# Minibinder variants against a Eubacteriales antirepressor

Target, an antirepressor from Eubacteriales: MKRDLKVTGTTEILGIEVPVIEGGFGSNQKVMLSKTIAEIHDTEVKHINELINSNIDEFEEGVDIVDLKVVDTIDYNLENLGMNKMQISKSQNIYLLSEQGYMTLVMLMRTNKAKEIRKQIRKQYFAMREIINSDEDLKKELAYKLMVGGIGSIEAHKQLVALETRPLLQKIEKDKDKVEFAETVQRSNDTVDFNAFSKILSNEGIIIGRNKLFELLRNEDVLMTGVNHNQPYQRYVKQGYFKVIEYIKNEKIGFKTVITGKGQQWLIKLFKDNKLNKTA

Starting minibinder: MSKKEVIRKIIKVLEGLKLFSPSMSDIIDLVIMRLRRIIGSDDDDKNNKLLRKLIRVLEPLANLMSIFEPKRARYLKELIEELREIIDEEDNS

Here is the predicted structure of the unmutated complex.
């Protein structure tokens, strides 16, 4: 991703006139410096940076946030963002947040403006849930999850039994091809890297860092050692637990392993059943 | 301006907002899908009931989108109010 940052004008955010900064996360995407966020929320940059640093695992680098002090970025000039050389030199972090990153930060902040933003998010969520809960297409999706099995099917089965609708089951058979296509698109978007998976494990009560997760999985013969370091054995790729992504770097083929949704559920179960040795 | 014309304008604004707002894109896509189904339907009584529910989603969405896209969010709020007025007139006739 190119990080070609440009100030294109000014705009008003929550009653505050701020510079419009574009780039860093994709073309036409507006972003904010932590300095700007501090101004909007009538707080100090130090407090914003401390909150980010204390919760850095909640932010996905390159999607939610980048630190302009450590990112190797071509074609940008921090002075054009309204910072002088002294500010740039003295700052330990210069955070740039996407909209998604800002919304993540808002969930952590306690300012009055953050409280109002969270209130609007809650109103949107529950208004949308009202529509989804009364929607026949959502009922079809729950019934489809029952047909394809897995942990989601247990919950979908409970909800479908509560509805007690035989016509819904007949509609599922009719719409099988449409639902199967939607499932395929959803699966392609469900892969995560191991850094993100360690956060998912934390939500399940399993505290393990990415490097220890690699080490554990190598020790359990899930990931390879040696020349094919951190690639999954083929039996696990065939079972749909991992995907191996090829890339070219310096005219050499490299490989990156990502974990599918099926793989995530499988590994979580192995951890919960104590089939993986957490201490080496 | 007709009800369907206002709905088409709302869809166009939402499509533009989706390009600048990845965090909201799933919600925006669902709303667009439901609005398109309403345009293709001739059952005005059921459509107006659903449109009122969709307005409850659109209003806080417009407030949230004003953070990064204030001009488009303002226009969306104007379209929402126009849609509400049309629905109210239809329900009172």
């Amino acid at each position: 991703m190119k990080r070609d940052l440009k100030v294109t004008g000014t705009t008003e955010i929550l009653g505050i006139e701020v510079p419009v900064i574009e780039g860093g996360f994709g073309s036409n995407q507006k972003v904010m410096l932590s300095k700007t966020i501090a101004e909007i929320h009538d707080t100090e940059v130090k407090h914003i940076n401390e909150l980010i640093n204390s919760n850095i695992d909640e932010f996905e680098e390159g999607v939610d946030i980048v630190d302009l002090k450590v990112v190797d970025t071509i074609d940008y000039n921090l002075e054009n963002l309204g910072m002088n050389k002294m500010q740039i030199s003295k700052s330990q972090n210069i955070y740039l947040l996407s909209e998604q990153g800002y919304m993540t930060l808002v969930m952590l902040m306690r300012t009055n403006k953050a409280k109002e933003i969270r209130k609007q998010i809650r109103k949107q969520y529950f208004a949308m849930r009202e529509i989804i809960n009364s929607d026949e297409d959502l009922k079809k999706e729950l019934a489809y999850k029952l047909m394809v099995g897995g942990i989601g099917s247990i919950e979908a089965h409970k909800q479908l039994v509560a509805l007690e609708t035989r016509p819904l089951l007949q509609k599922i058979e009719k719409d099988k091809d449409k639902v199967e296509f939607a499932e395929t698109v959803q699966r392609s978007n469900d892969t995560v890297d191991f850094n993100a998976f360690s956060k998912i494990l934390s939500n399940e009560g399993i505290i393990i860092g990415r490097n220890k997760l690699f080490e554990l999985l190598r020790n359990e013969d899930v990931l390879m050692t040696g020349v094919n370091h951190n690639q999954p054995y083929q039996r696990y790729v065939k079972q749909g637990y991992f995907k191996v992504i090829e890339y070219i770097k310096n005219e050499k083929i490299g490989f990156k392993t990502v974990i599918t949704g099926k793989g995530q559920q499988w590994l979580i179960k192995l951890f919960k059943d104590n089939k993986l040795n957490k201490t080496a | 301006m007709s009800k369907k014309e206002v709905i088409r304008k709302i869809i166009k604004v939402l499509e533009g907002l989706k390009l600048f707002s990845p965090s909201m894109s799933d919600i925006i896509d669902l709303v667009i899908m439901r609005l398109r189904r309403i345009i293709g339907s001739d059952d005005d009584d059921k459509n107006n009931k659903l449109l009122r529910k969709l307005i409850r989603v659109l209003e806080p969405l417009a407030n949230l989108m004003s953070i990064f896209e204030p001009k488009r969010a303002r226009y969306l709020k104007e379209l929402i109010e126009e849609l509400r007025e049309i629905i109210d007139e239809e329900d009172n006739s």

All structures and outcomes here come from comparing computed predictions, and none is measured.

## Step 1: N63L+F68R

N63L+F68R is scored against the starting design, the first baseline. Predicted verdict: loss. Binder helix 3 trades a hydrogen-bonding amide for leucine and an aromatic ring for a positive charge. Neither design is placed reliably on the target, so contacts cannot explain the result.

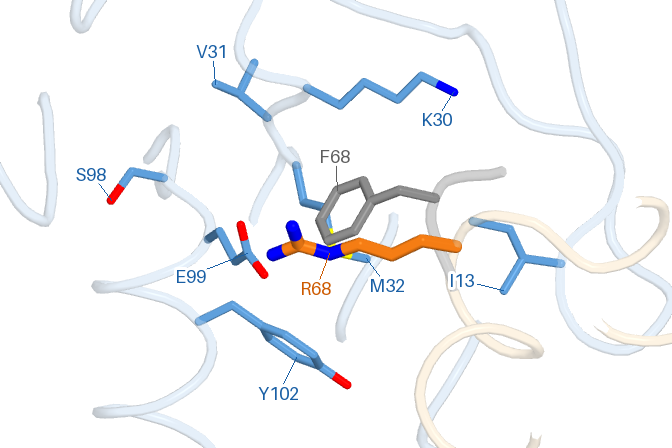
Binder F68R near target M32, E99 and Y102, with the old side chain gray, the new one orange and target residues blue. These views use one predicted model apiece and draw its polar contacts as dashes; the description keeps to bonds found in a majority of the models.

## Step 2: V31I+M33A

Under V31I+M33A, predicted affinity for the target goes down. In binder helix 2, position 31 grows by a carbon while position 33 shrinks to a methyl group. Lost nonpolar surface may be the cost, though the binding geometry is uncertain before and after.

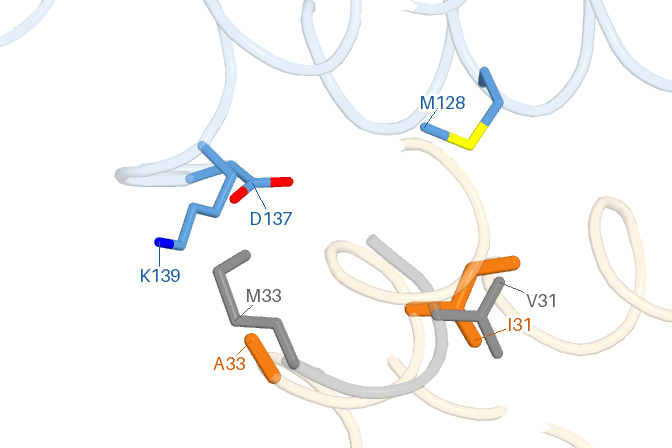
Binder V31I+M33A, with target M128, D137 and K139.

## Step 3: P22N+R34H

In the P22N+R34H variant, interaction with the target is predicted to be about unaffected. These helix 2 substitutions do come with a definite placement: binder N22 grazes target Q29 and E99, and binder H34 rests against target I131. That brings no clear advantage, so the start remains the baseline.

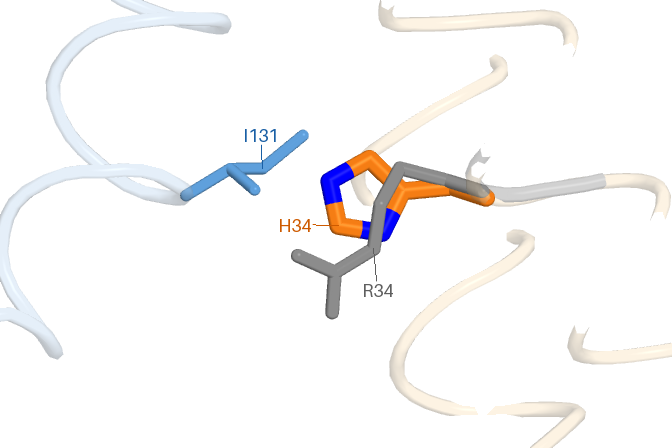
Binder R34H beside target I131, with the old binder laid onto the new pose.

## Step 4: P60Y+F68R

Think of P60Y+F68R as a downgrade to predicted binding. Binder helix 3 takes a bulky tyrosine in place of compact proline and again loses its phenylalanine. F68R is shared with step 1, which makes it a suspect, but it is not isolated and there are no dependable contacts to check.

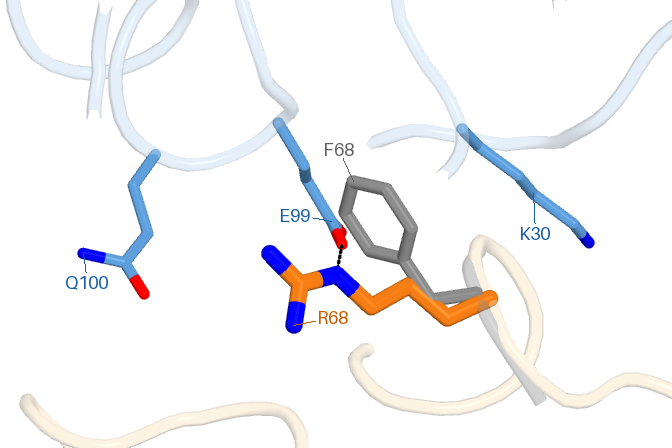
Binder F68R near target K30, E99 and Q100, with the old binder overlaid on the new pose.

## Step 5: K53L+L54K

With K53L+L54K, affinity for the target is expected to decrease. Neighbouring charged and nonpolar side chains swap places in binder helix 3. This could put lysine on a face suited to burial, although no trustworthy complex supports the idea.

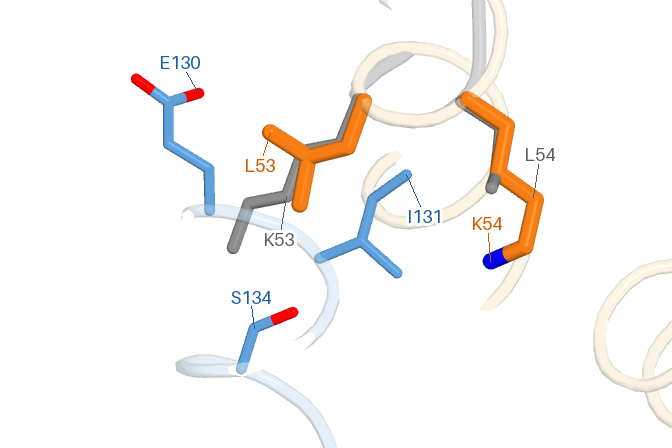
Binder K53L+L54K near target E130, I131 and S134, with the old binder superimposed on the new pose.

## Step 6: R56K+P60W

Scoring R56K+P60W returns a predicted loss. In binder helix 3, position 56 keeps its charge but gives up arginine's branched hydrogen-bonding group. Position 60 takes a large aromatic, as in step 4, so crowding is possible, but the docking remains unresolved.

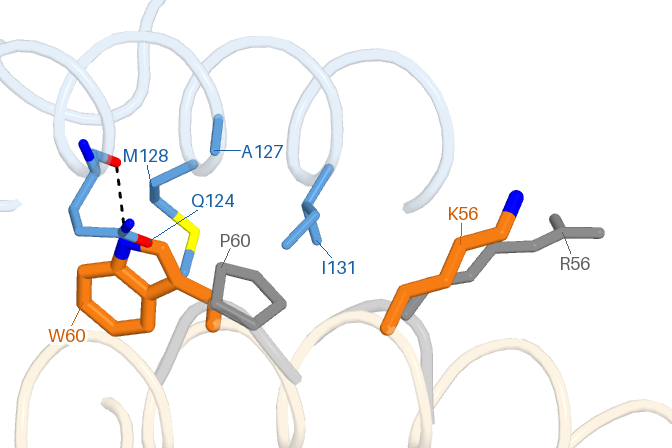
Binder R56K+P60W near target Q124, A127, M128 and I131, with the old binder laid onto the new pose.

## Step 7: L30S+F68K

Under L30S+F68K, computed affinity goes down. The binder loses a leucine in helix 2 to small, polar serine and a phenylalanine in helix 3 to charged lysine. Having less hydrophobic surface to bury is a plausible cause, inferred from chemistry alone.

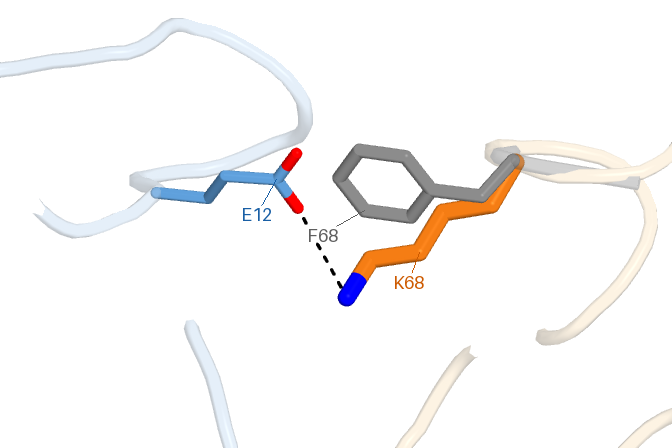
Binder F68K and target E12, with the old binder overlaid on the new pose.

## Step 8: S23T+F68S

In the S23T+F68S variant, interaction with the target is predicted to be disfavoured. Threonine keeps the hydroxyl in binder helix 2, while serine strips the ring from helix 3. Contacts are uncertain, but losses with arginine, lysine and serine at binder position 68 suggest that the ring matters, even though each has a companion substitution.

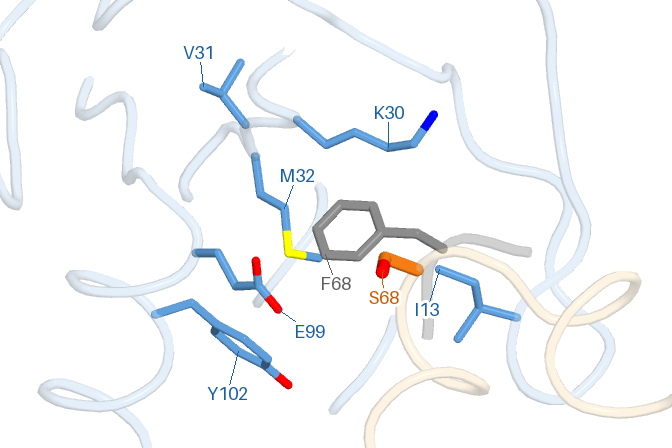
Binder F68S, with target K30, V31, M32 and Y102.

## Step 9: N63D+L64F

Think of N63D+L64F as a downgrade to modelled binding. Adjacent sites in binder helix 3 acquire a negative charge and a rigid aromatic ring. Either could be hard to accommodate, and without a settled complex the cause stays open.

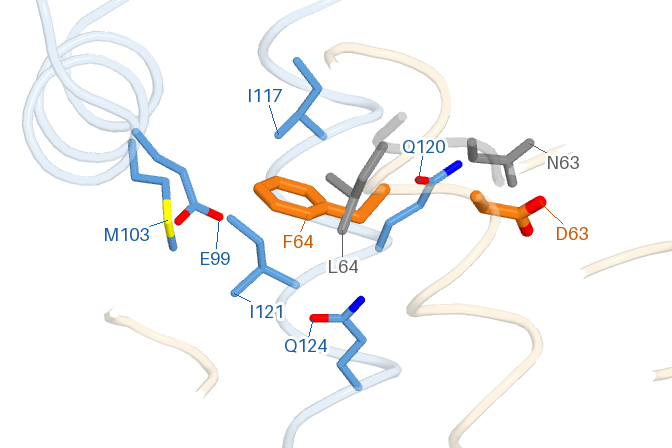
Binder N63D+L64F, with target M103, I117, Q120 and I121.

## Step 10: S21F+L64Q

In the event of S21F+L64Q, affinity is predicted to decrease. A binder loop exchanges a small hydroxyl-bearing side chain for a large ring, and helix 3 exchanges leucine for a polar amide. Amides are costly to bury without partners, but no reliable placement shows whether that applies here.

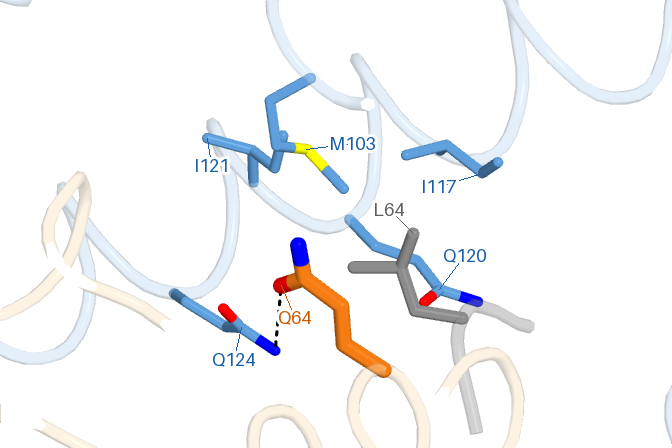
Binder L64Q, with target M103, I117, Q120 and I121.

## Step 11: F20L+L54P

F20L+L54P is scored. Predicted verdict: loss. Binder position 20 in helix 1 stays hydrophobic, while proline removes a backbone hydrogen-bond donor in helix 3 and may distort it. As in step 5, losing binder L54 could itself matter, though the contacts are unknown.

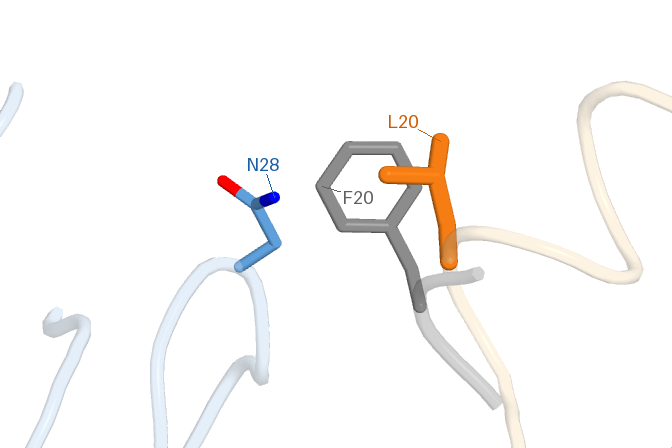
Binder F20L, with target N28.

## Step 12: K53V+E69Q

Under K53V+E69Q, modelled affinity goes down, and the start is still the baseline. The binder loses a positive charge in helix 3 and a negative one in the following loop. Lost charge pairing or valine's low helix preference could contribute, but the complex is too uncertain to tell.

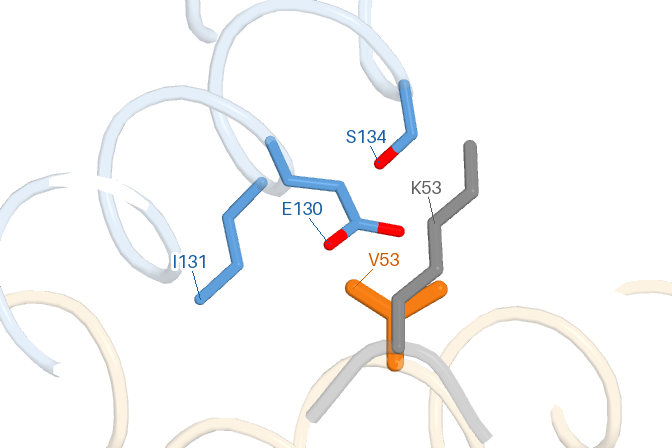
Binder K53V, with target E130, I131 and S134.

## Step 13: L19E+R34V

In the L19E+R34V variant, interaction with the target is predicted to be strongly favoured. This becomes the baseline. The binder now has a well-defined position, with its V34 in helix 2 nestled against target L138. Binder E19 in helix 1 makes no consistent target contact.

A short hydrophobic side chain probably suits the target leucine better than long, charged arginine or the more polar histidine of step 3. The glutamate may help indirectly, so the gain belongs to the pair.

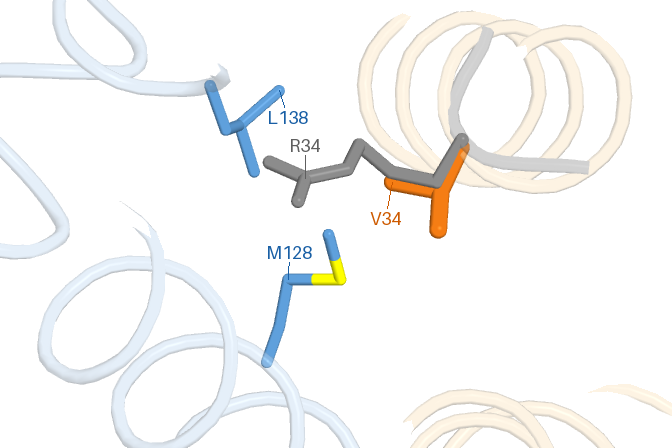
Binder R34V near target M128 and L138, with the old binder laid onto the new pose.

## Step 14: L64I+S66M

Think of L64I+S66M as an upgrade to predicted binding. Both helix 3 substitutions join the baseline. Binder L64 lies against target I117, Q120 and I121, whereas I64 keeps only Q120 and I121. Binder I67 also loses its packing with target I117. At binder position 66, serine skims target L14, and methionine lightly reaches I13 as well.

Isoleucine may fit this largely nonpolar patch more neatly, or methionine may add hydrophobic cover, but the contacts do not clearly explain the gain.

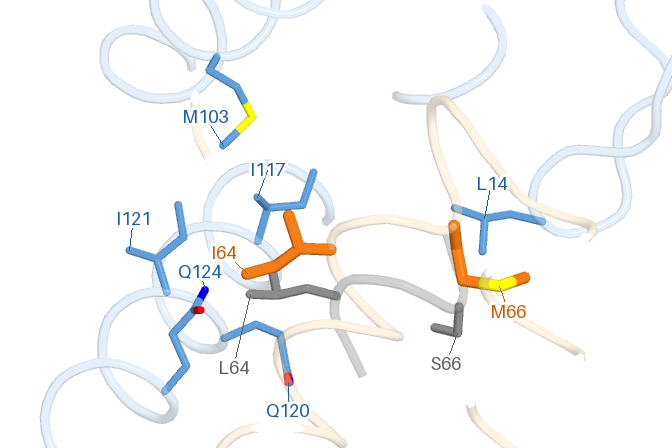
Binder L64I+S66M, with target L14, I117, Q120 and I121.

## Step 15: F20V+D26E

With F20V+D26E, affinity is expected to increase, and both are carried into the baseline. Binder position 20 in helix 1 only brushes target E99 with either side chain. In helix 2, binder D26 has a marginal contact with target E155, while E26 has no steady partner.

Nearby, binder S21 gains packing against target E99. The smaller valine may let that loop settle, or repulsion between acidic groups may ease; neither effect is isolated.

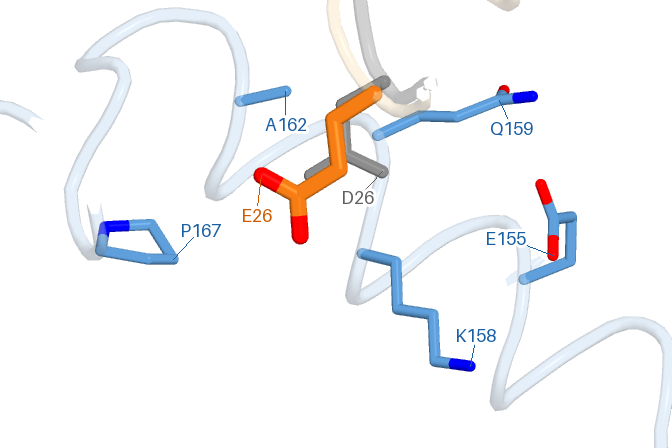
Binder D26E, with target E155, K158 and Q159.

## Step 16: E26D+D29K

E26D+D29K is scored. Predicted verdict: neutral, so the baseline stands. Neither helix 2 position holds a lasting target contact before or after, which fits their tolerance of a shorter acid and a charge reversal.

Binder S21 and S23 lose their packing with target E99 and M103, respectively, at no clear cost. That cautions against attributing step 15 to the S21 contact or to binder E26 alone.

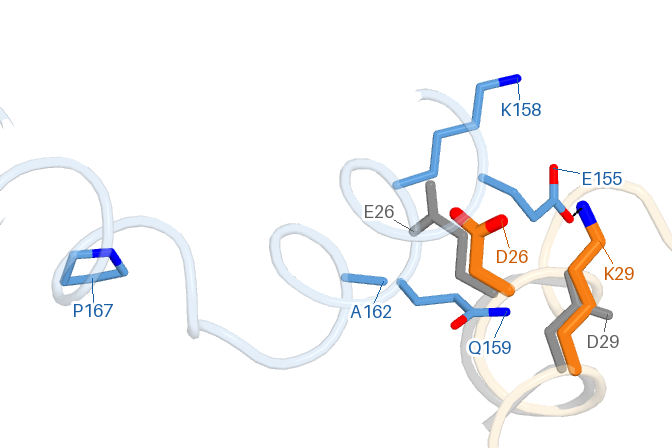
Binder E26D+D29K, with target E155, K158 and Q159.

## Step 17: L61F+I64M

Under L61F+I64M, predicted affinity goes down sharply, and the pair is dropped. Local partners in helix 3 are unchanged: binder position 61 still grazes target Q124, and position 64 sits against target M103, Q120 and I121 in both designs.

The losses appear elsewhere. Binder S21 and P22 stop packing against target E99 and Q100, respectively, and binder S23 loses its backbone hydrogen bond to target E99. The larger ring or longer methionine may shift the binder's helices and lift this segment away.

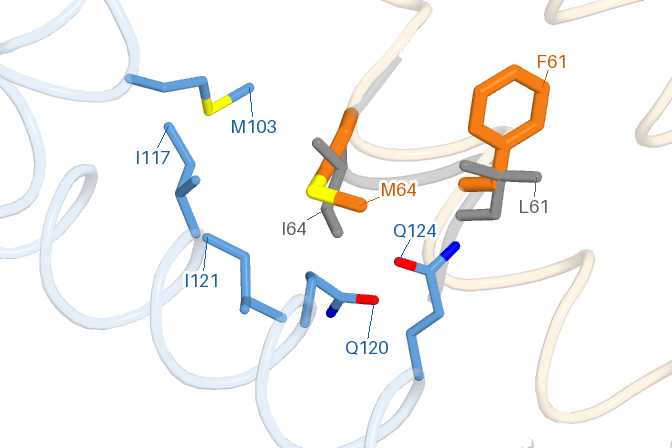
Binder L61F+I64M, with target M103, Q120, I121 and Q124.

## The best design

The step 15 variant ranks highest, with predicted binding far better than the start. It carries L19E+F20V+D26E+R34V+L64I+S66M, and its interface is modelled with confidence.

Final sequence: MSKKEVIRKIIKVLEGLKEVSPSMSEIIDLVIMVLRRIIGSDDDDKNNKLLRKLIRVLEPLANIMMIFEPKRARYLKELIEELREIIDEEDNS

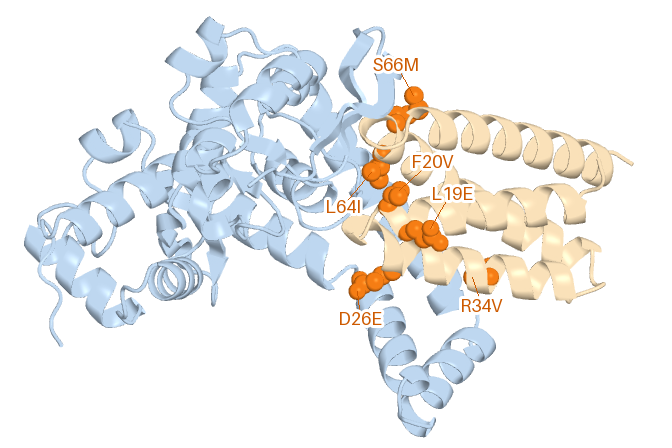
The whole final complex, with the target pale blue, the binder pale orange and side chains that differ from the start as orange spheres.

## What this target wants

The predictions favour a hydrophobic face across binder helices 2 and 3. Binder I27, L30, M33 and V34 cover the target patch of M128, L138 and L142, with a compact nonpolar residue apparently preferred at 34. Binder K53, L54 and V57 extend that cover over target A127, M128 and I131.

Further along, compact binder P60 meets target Q120, K123 and Q124, and branched binder I64 meets target M103, Q120 and I121. Binder I67 and aromatic F68 lie against target M32 and Y102.

Polar partners border this face. Binder S21 and S23 hydrogen-bond to target E99, and binder N63 to target Q120. Binder R37, R56 and E69 form salt bridges with target E141, E130 and K30, respectively.

Because substitutions come in pairs, individual preferences remain inferences. The predictions favour keeping those polar partners and the ring at binder position 68, while avoiding aromatics at 60, 61 and 64, very small side chains at 30 and 33, lysine or proline at 54, and glutamine or methionine at 64.